The target was a homolog of the Ragulator complex protein LAMTOR5 from Homosclerophorida, a group of sponges, and the sequence used may be a single domain of it. The site lay mostly on beta strands and neighboring loops, mixing hydrophobic and charged side chains.

Target sequence: MEKELERQLDETMSQSGVVGLVCADSKGLCLGARGNGTAYAAAHITTLANKGRELAPYGSDPVIILESPGCNVLIKQQGGITLAVNKIP

The binder was an antibody Fv, numbered here sequentially along each chain.

Starting design: VH: QVQLLQSGAELVRPGASVTLSCKASGYTFTSYVIHWVKQTPVRGLDWIGAFTALYGQPASNQKVKGRAILTADKSSSTAYMELRSLTSEDSAVYYCTRNDLRYGFDVWGTGTTVTVSS VL: DVLMTQTPLSLPVSLGGQASISCRSSQSPGIFADYNTLEWYLQKPGQSPKLLIYKVSNRFSGVPDRFSGSGSGTDFTLKISRVETEDLGVYYCFQDTISSRTFGGGTKLEIK

The two are predicted to dock like this:
Amino acid sequence: MEKELERQLDETMSQSGVVGLVCADSKGLCLGARGNGTAYAAAHITTLANKGRELAPYGSDPVIILESPGCNVLIKQQGGITLAVNKIP
Amino acid sequence: QVQLLQSGAELVRPGASVTLSCKASGYTFTSYVIHWVKQTPVRGLDWIGAFTALYGQPASNQKVKGRAILTADKSSSTAYMELRSLTSEDSAVYYCTRNDLRYGFDVWGTGTTVTVSS
Amino acid sequence: DVLMTQTPLSLPVSLGGQASISCRSSQSPGIFADYNTLEWYLQKPGQSPKLLIYKVSNRFSGVPDRFSGSGSGTDFTLKISRVETEDLGVYYCFQDTISSRTFGGGTKLEIK
């Protein structure tokens, strides 16, 4: 179970243009981090995902996209797990 | 006027390395990411990688990982790609291009032809 | 890896006719399915590629309204009405997803 999560994080990191990731549980605790992703961000991405869900009144789980010239951050929550992926823009 | 000017044609031998340059002008260099794209007649366009001059962060596709070294010099507004351990498969036209967050690859360089011959 | 299948490889048309080019992604949307930028580029003979369409259906600055993009998910189409000689060249789709940045194989538009 933990080995499967680590394998999936490593596979995501191997994809073109991915430079970091952070995975958090429903309480905002870090389940894993890679590359330029930091465990410190786990609570923050969970808070962002929770607030994003509140803004989507029909209950869909939104994708939050933070676009900047140096890094794009894609954040989605599914099944109580929040994943943030840092992608080179 | 926004421009990307690429270095001239290269004729190299297998096993050697080549460094291609891409000089940007007409915009703030660190505000956009420079990407590199390979073109051959058979395969068409193929994304190679990118480098964020603002943060010094490279990324590349898996086919060239370890062989392609992407860098930039902010003071000269120039992006570089060094391609090592060349084979005939690396013979191609190489473009640099600018990624605009809103549009995509909105400005392309002039292209550099690399010919690897034994 | 994601494969972008572009059809046809060669597309002969009459001047003033209509052209339709298809681009199909091999990969279903994942958790980030909403992050799916698809673009179309034209490379005229002897020139660098140029952006035509961004985010599936939006024409880039200076692109005539006879170019239109459409599609969703894994299937995308570029249509060109009233084809002119300036439209000749090779068309490429490009998809930017979390998992890949991939060009289609290209479609050469040429006069019958």
């Amino acid at each position: 179970m933990e080995k499967e999560l680590e394998r999936q994080l490593d596979e995501t990191m191997s994809q073109s243009g991915v430079v970091g990731l952070v995975c958090a549980d429903s309480k905002g605790l870090c389940l894993g981090a890679r590359g330029n992703g930091t465990a410190y961000a786990a609570a923050h991405i969970t808070t962002l995902a929770n607030k994003g869900r509140e803004l989507a009144p029909y209950g869909s789980d939104p994708v939050i996209i933070l676009e900047s010239p140096g890094c794009n951050v894609l954040i989605k929550q599914q099944g109580g797990i929040t994943l943030a992926v840092n992608k080179i823009p | 006027q926004v421009q990307l000017l690429q270095s001239g044609a290269e004729l190299v031998r297998p096993g050697a390395s080549v460094t291609l340059s891409c000089k940007a002008s007409g915009y703030t260099f660190t505000s956009y990411v420079i990407h590199w794209v390979k073109q051959t007649p058979v395969r068409g366009l193929d994304w190679i990688g990118a480098f964020t001059a603002l943060y010094g962060q490279p990324a590349s596709n898996q086919k060239v990982k370890g062989r392609a070294i992407l860098t930039a010099d902010k003071s000269s507004s120039t992006a570089y790609m060094e391609l090592r351990s060349l084979t005939s498969e690396d013979s191609a036209v190489y473009y640099c291009t600018r990624n605009d967050l809103r549009y995509g690859f909105d400005v392309w360089g002039t292209g550099t032809t690399v010919t690897v011959s034994s | 890896d994601v494969l972008m299948t572009q059809t046809p490889l060669s597309l002969p048309v009459s001047l003033g006719g209509q052209a339709s080019i298809s681009c199909r992604s091999s990969q279903s949307p994942g958790i980030f399915a909403d992050y799916n930028t698809l673009e179309w580029y034209l490379q005229k003979p002897g020139q660098s590629p140029k952006l035509l369409i961004y985010k599936v259906s939006n024409r880039f600055s200076g692109v005539p309204d006879r170019f239109s993009g459409s599609g969703s998910g894994t299937d995308f189409t570029l249509k060109i009405s009233r084809v002119e000689t300036e439209d000749l060249g090779v068309y490429y789709c490009f998809q930017d997803t979390i998992s890949s940045r991939t060009f289609g194989g290209g479609t050469k538009l040429e006069i019958k």

All structures and binding effects below were predicted by computation, and none was measured in an experiment. The starting design, which served as the first running best, had no reliable placement on the target.

## Trial 1: light-chain 34

Asparagine in place of light-chain Asp34 removed a negative charge from CDR-L1, where no contacts could be assigned. Predicted binding was essentially unchanged. The pose remained uncertain, and the starting design was kept.

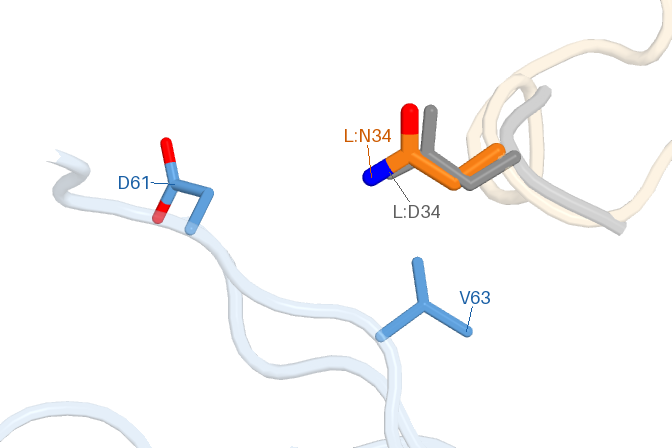
Asparagine in place of light-chain Asp34 near target Asp61 and Val63, with the old side chain gray, the new one orange and target residues blue. The close-ups each come from a single predicted structure, whose polar contacts are dashed; the description keeps to bonds found in a majority of the models.

## Trial 2: heavy-chain 51

Valine in place of heavy-chain Phe51 shrank a hydrophobic CDR-H2 residue with no established partner. The calculation was indifferent to it. The antibody still lacked a dependable pose, and the substitution was dropped.

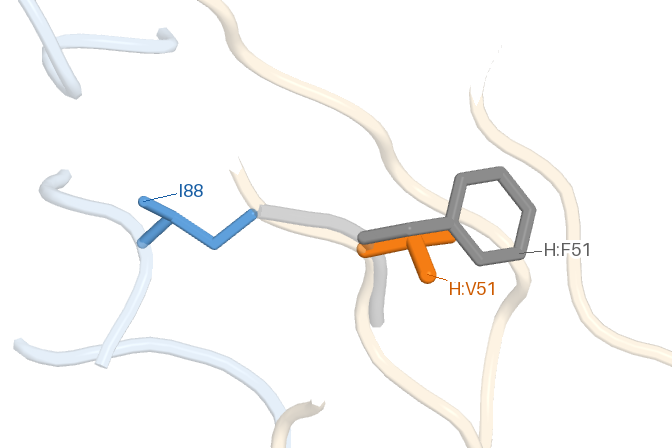
Valine in place of heavy-chain Phe51, with target Ile88.

## Trial 3: heavy-chain 51 and light-chain 101

Tryptophan in place of heavy-chain Phe51 came with tyrosine in place of light-chain Arg101, in CDR-L3. Neither old residue had trustworthy contacts. Computed binding stayed about level. The new aromatic rings did not settle the pose, and neither was retained.

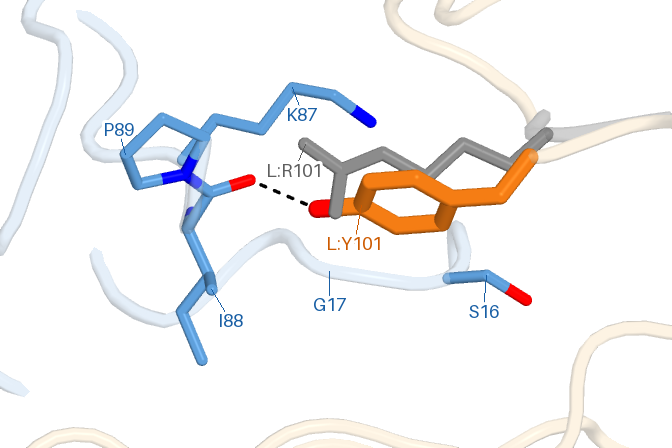
Tyrosine in place of light-chain Arg101, with target Ser16, Gly17 and Lys87 to Pro89.

## Trial 4: heavy-chain 50

Lysine in place of heavy-chain Ala50 put a long, charged side chain at a CDR-H2 position whose partners were unknown. Predicted binding was weaker. No reliable contacts were available to explain this, and alanine stayed.

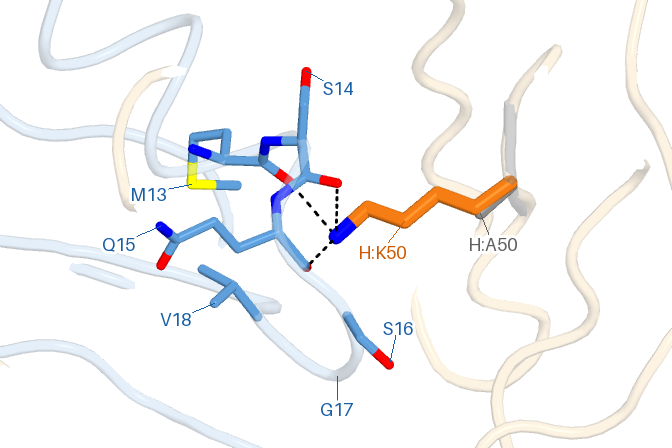
Lysine in place of heavy-chain Ala50, with target Met13 to Val18 and the old binder laid onto the new pose.

## Trial 5: heavy-chain 33 and light-chain 101

Asparagine in place of heavy-chain Val33, in CDR-H1, was paired with serine in place of light-chain Arg101. Neither original had a defined contact. The pair was disfavored by the calculation and discarded. With the pose unresolved, the cause was unclear.

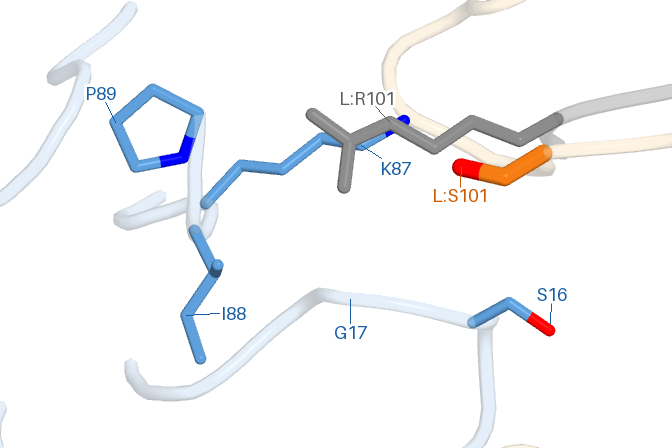
Serine in place of light-chain Arg101, with target Ser16, Gly17 and Lys87 to Pro89.

## Trial 6: heavy-chain 51 and 59

Glutamine in place of both heavy-chain Phe51 and Ala59 made CDR-H2 more polar at positions with no known partners. Computed binding went down. The uncertain structure offered no reason, and the starting design remained the running best.

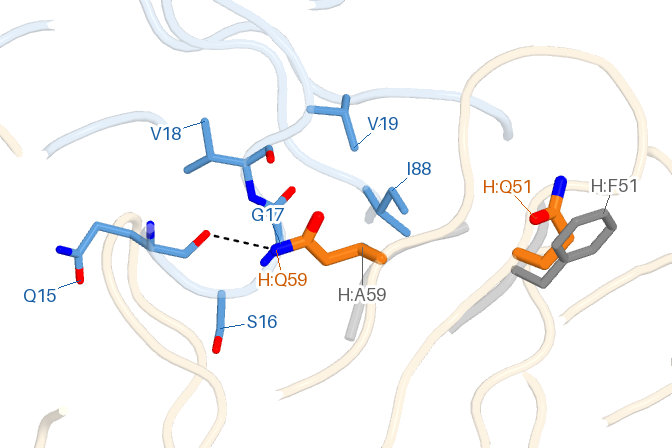
Glutamine in place of heavy-chain Phe51 and Ala59, with target Gln15 to Val19 and Ile88.

## Trial 7: heavy-chain 35

Tryptophan in place of heavy-chain His35 enlarged a CDR-H1 residue whose contacts were undetermined. This was computed to be unfavorable, so histidine stayed. The position usually lies near the junction of the variable domains, where bulk may fit poorly, though no firm pose supported that explanation.

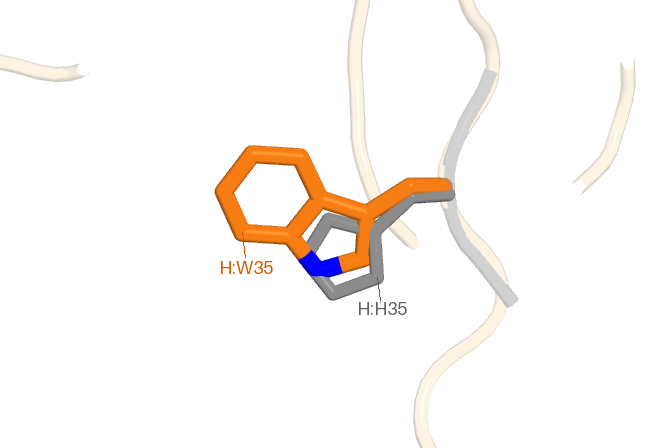
Tryptophan in place of heavy-chain His35, with the old binder laid onto the new pose and no target residue close enough to draw.

## Trial 8: heavy-chain 50 and light-chain 32

Tryptophan in place of heavy-chain Ala50 accompanied isoleucine in place of light-chain Phe32, in CDR-L1. Neither old side chain could be located against the target. Predicted binding weakened, and both substitutions were set aside. No dependable contacts showed which was responsible.

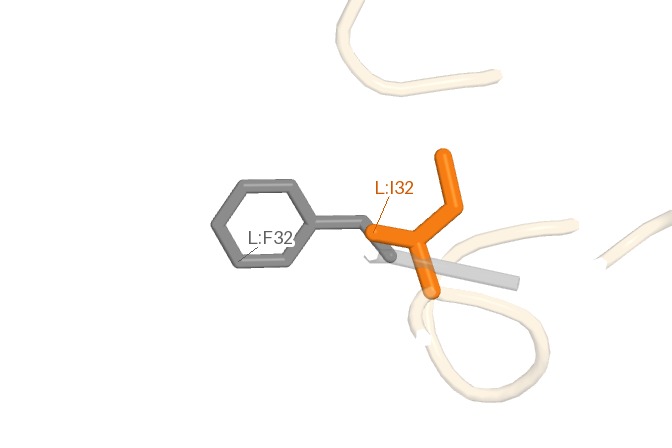
Isoleucine in place of light-chain Phe32, with the old binder laid onto the new pose and no target residue within drawing range.

## Trial 9: heavy-chain 99

Histidine in place of heavy-chain Asn99 altered a CDR-H3 residue with no assignable partner. The modelled interface improved, and this design became the running best. The antibody now had a credible pose, with His99 resting against target Pro89. Flat rings pack well on proline, which may have helped anchor the loop.

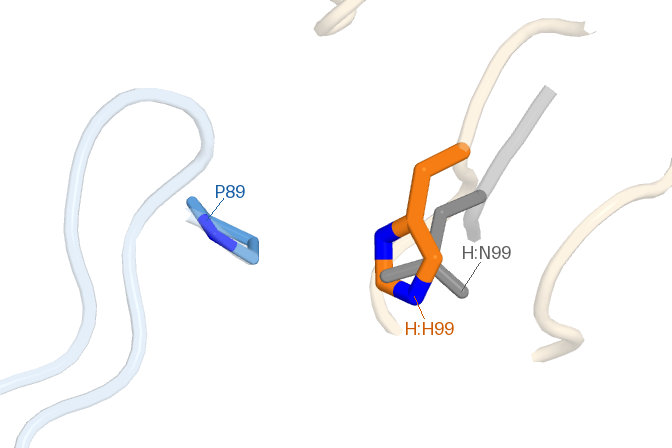
Histidine in place of heavy-chain Asn99, with target Pro89.

## Trial 10: light-chain 96

Serine in place of light-chain Asp96 changed a CDR-L3 residue that formed a salt bridge with target Lys87. Computed binding went down, and aspartate was kept. The pose became uncertain again, suggesting that the charge pair, which neutral serine could not supply, helped position the antibody.

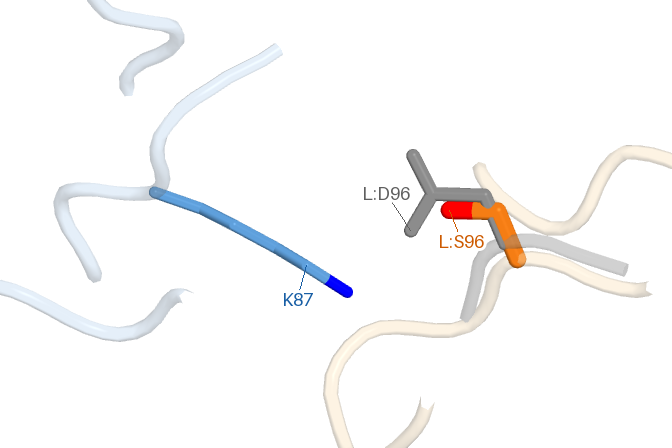
Serine in place of light-chain Asp96, with target Lys87.

## Trial 11: heavy-chain 99 and 101

Isoleucine in place of heavy-chain His99 came with phenylalanine in place of heavy-chain Leu101, also in CDR-H3. His99 had touched target Pro89, while Leu101 had lain against Ser68, Pro69 and Pro89. The calculation disfavored the combination, which was dropped. The reliable pose disappeared, perhaps through loss of the histidine ring or crowding by phenylalanine.

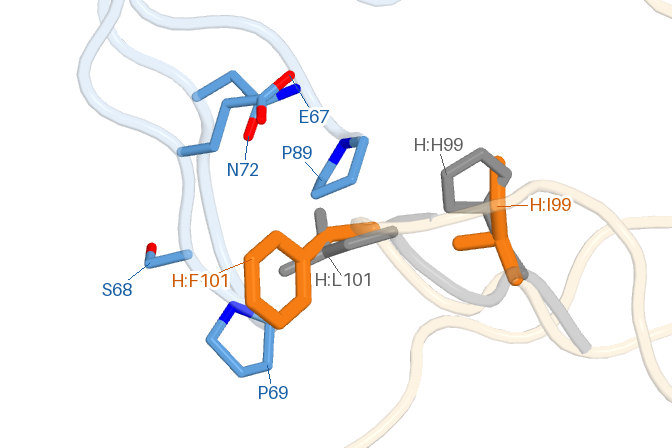
Isoleucine in place of heavy-chain His99 and phenylalanine in place of Leu101, with target Glu67, Ser68, Pro69, Asn72 and Pro89.

## Trial 12: heavy-chain 101

Asparagine in place of heavy-chain Leu101 exchanged the hydrocarbon touching target Ser68, Pro69 and Pro89 for an amide. Predicted binding was stronger, giving a new running best. Asn101 lay against target Glu67 and hydrogen-bonded to Asn72 and the backbone of Ser68. This polar patch probably suited an amide because it could satisfy groups that leucine could not.

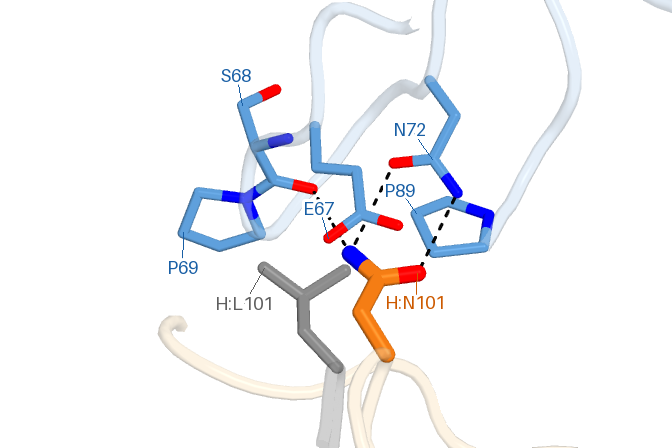
Asparagine in place of heavy-chain Leu101, with target Glu67, Ser68, Pro69, Asn72 and Pro89.

## Trial 13: light-chain 35 and 97

Phenylalanine in place of light-chain Tyr35, in CDR-L1, was combined with aspartate in place of light-chain Thr97, in CDR-L3. Tyr35 had touched target Ile65 and Leu74, and the backbone of Thr97 had hydrogen-bonded to Lys87. Computed binding hardly moved, so the running best stood.

Phe35 additionally reached target Val63, Ile75 and Lys76, while Asp97 kept the backbone bond without forming a salt bridge. Neighboring light-chain Ile31 and Phe32 lost packing with Lys76 and Val63, respectively, so contacts may simply have been redistributed.

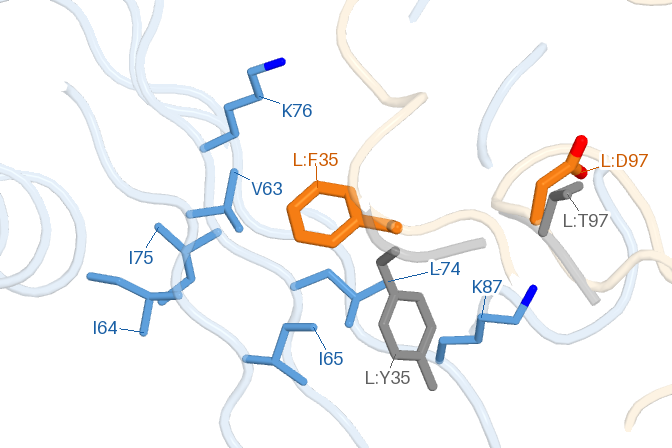
Phenylalanine in place of light-chain Tyr35 and aspartate in place of Thr97, with target Val63 to Ile65, Leu74 to Lys76 and Lys87.

## Trial 14: light-chain 31 and 34

Tyrosine in place of light-chain Ile31 and glutamate in place of light-chain Asp34 both changed CDR-L1. Ile31 had touched target Lys76, Gln78 and Leu83, with its backbone hydrogen-bonded to Lys76, whereas Asp34 had only grazed Val63. The pair was favored by the calculation and entered the running best.

Tyr31 preserved the isoleucine's contacts and added a hydrogen bond to the backbone of target Lys76. Glu34 settled against Val63 and formed a salt bridge with Lys76, plausibly because it reached farther than aspartate. Light-chain Ser99 also met target Gln15. The gain could not be assigned to either substitution alone.

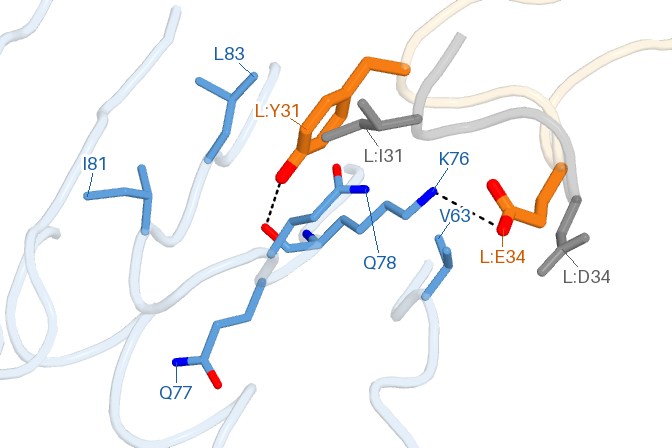
Tyrosine in place of light-chain Ile31 and glutamate in place of Asp34, with target Val63, Lys76, Gln78 and Leu83.

## Trial 15: heavy-chain 50

Tyrosine in place of heavy-chain Ala50 enlarged a side chain that just brushed target Ile88. The modelled interface deteriorated sharply, and alanine was retained.

Tyr50 contacted target Gly17 and Ile88, but heavy-chain Thr52 lost Gly70, and heavy-chain Gln57 lost Val19 and Ile88. New contacts around target Gly70 and Cys71 evidently did not compensate. The ring probably displaced CDR-H2 in a tight space, consistent with the earlier predicted losses with lysine and the pair containing tryptophan.

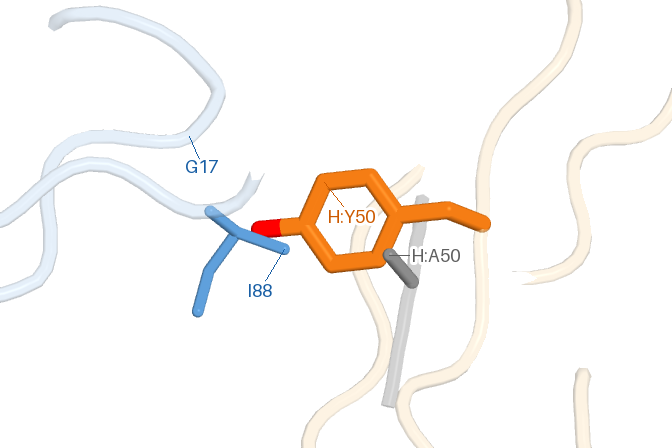
Tyrosine in place of heavy-chain Ala50, with target Gly17 and Ile88.

## Trial 16: light-chain 34

Proline in place of light-chain Glu34 changed the residue that touched target Val63 and paired with Lys76. Predicted binding was weaker, so glutamate stayed. Proline kept the Val63 contact, but the salt bridge vanished, as did the contact of light-chain Ser99 with target Gln15. The charge pair probably mattered, although proline may also have strained the loop.

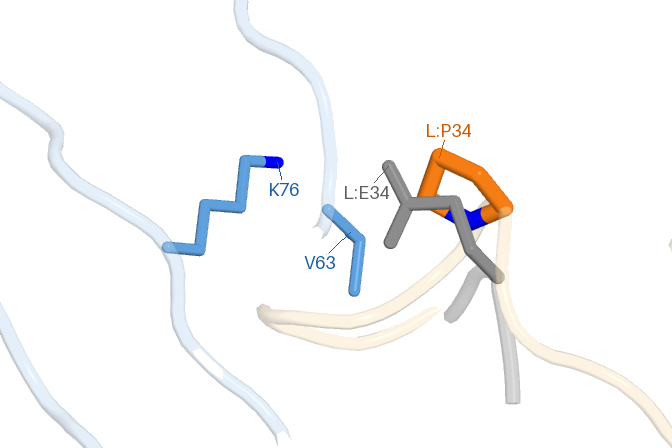
Proline in place of light-chain Glu34, with target Val63 and Lys76.

## Trial 17: heavy-chain 52 and 55

Serine in place of both heavy-chain Thr52 and Tyr55 trimmed CDR-H2 residues that had rested on target Gly70. Computed binding went up, and the pair joined the running best.

Ser52 now touched target Ile88, and Ser55 only skimmed Gly70. Heavy-chain Ala50 closed on Ile88 and heavy-chain Leu54 on Pro69 and Gly70, while heavy-chain Gln57 left Val19 and Ile88. Smaller side chains may have let the loop sit more snugly, though neither serine was tested alone.

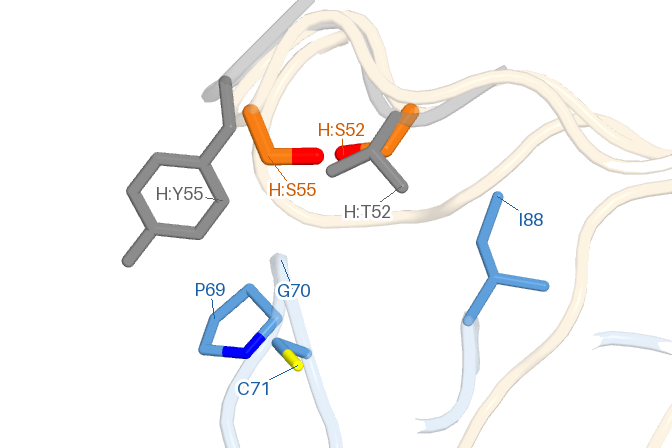
Serine in place of heavy-chain Thr52 and Tyr55, with target Pro69, Gly70, Cys71 and Ile88.

## Trial 18: light-chain 96

Proline in place of light-chain Asp96 changed the salt-bridge partner of target Lys87. The substitution was computed to be unfavorable and was not kept.

Pro96 hydrogen-bonded to Lys87 through its backbone, and light-chain Ile98 gained target Val85. However, light-chain Ser99 lost its backbone bond with Ser16, and heavy-chain Ser52 and Ala59 lost Ile88 and Gly17, respectively. Since serine had also lowered predicted binding, the missing negative charge was the likeliest shared cause.

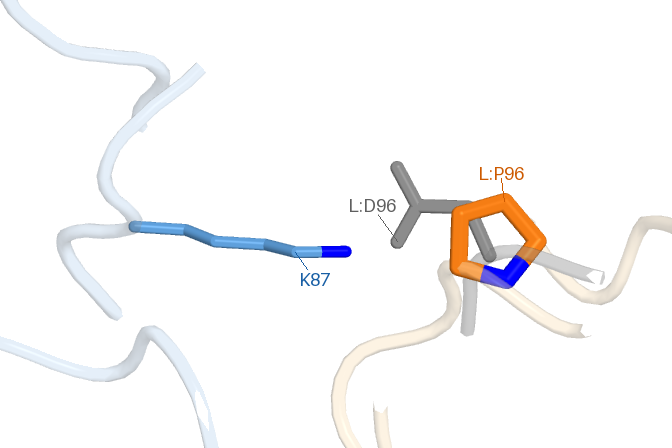
Proline in place of light-chain Asp96, with target Lys87.

## What the predictions favored

The overall best design came from trial 17. It carried heavy-chain Ser52, Ser55, His99 and Asn101 with light-chain Tyr31 and Glu34. Its modelled interface was confident, and its predicted binding was far stronger than at the start.

Final design: VH: QVQLLQSGAELVRPGASVTLSCKASGYTFTSYVIHWVKQTPVRGLDWIGAFSALSGQPASNQKVKGRAILTADKSSSTAYMELRSLTSEDSAVYYCTRHDNRYGFDVWGTGTTVTVSS VL: DVLMTQTPLSLPVSLGGQASISCRSSQSPGYFAEYNTLEWYLQKPGQSPKLLIYKVSNRFSGVPDRFSGSGSGTDFTLKISRVETEDLGVYYCFQDTISSRTFGGGTKLEIK

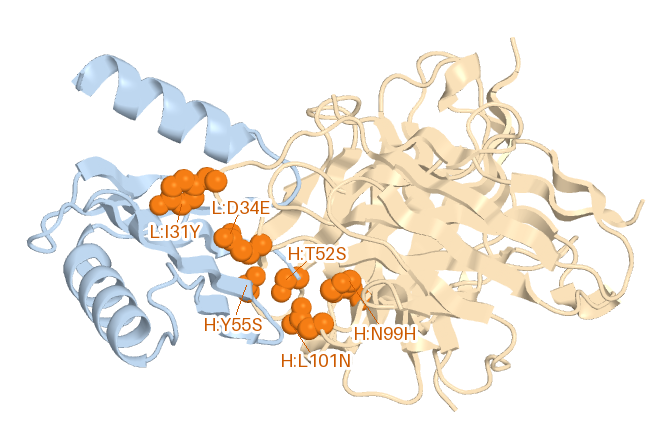
The whole final complex, with the target pale blue, the binder pale orange and side chains that differ from the start as orange spheres.

On the target's strands, the predictions favored acidic partners for the lysines: light-chain Asp96 for Lys87, and light-chain Glu34, alongside Tyr31, for Lys76. Light-chain Phe32, Tyr35 and Ile98 covered the hydrophobic surface around target Leu74, while light-chain Thr97 and Ser99 bonded through their backbones to Lys87 and Ser16. Light-chain Arg101 bonded to the backbone of target Ile88 but sat near the like-charged Lys87, and it was never varied once a pose had emerged.

On the heavy chain, the predictions favored histidine at 99 against target Pro89, a small amide at 101 for Ser68 and Asn72, and compact residues at 50, 52 and 55 around Ile88 and Gly70. They argued against bulk at heavy-chain 50 and against giving up either salt bridge, even where the replacement made contacts of its own.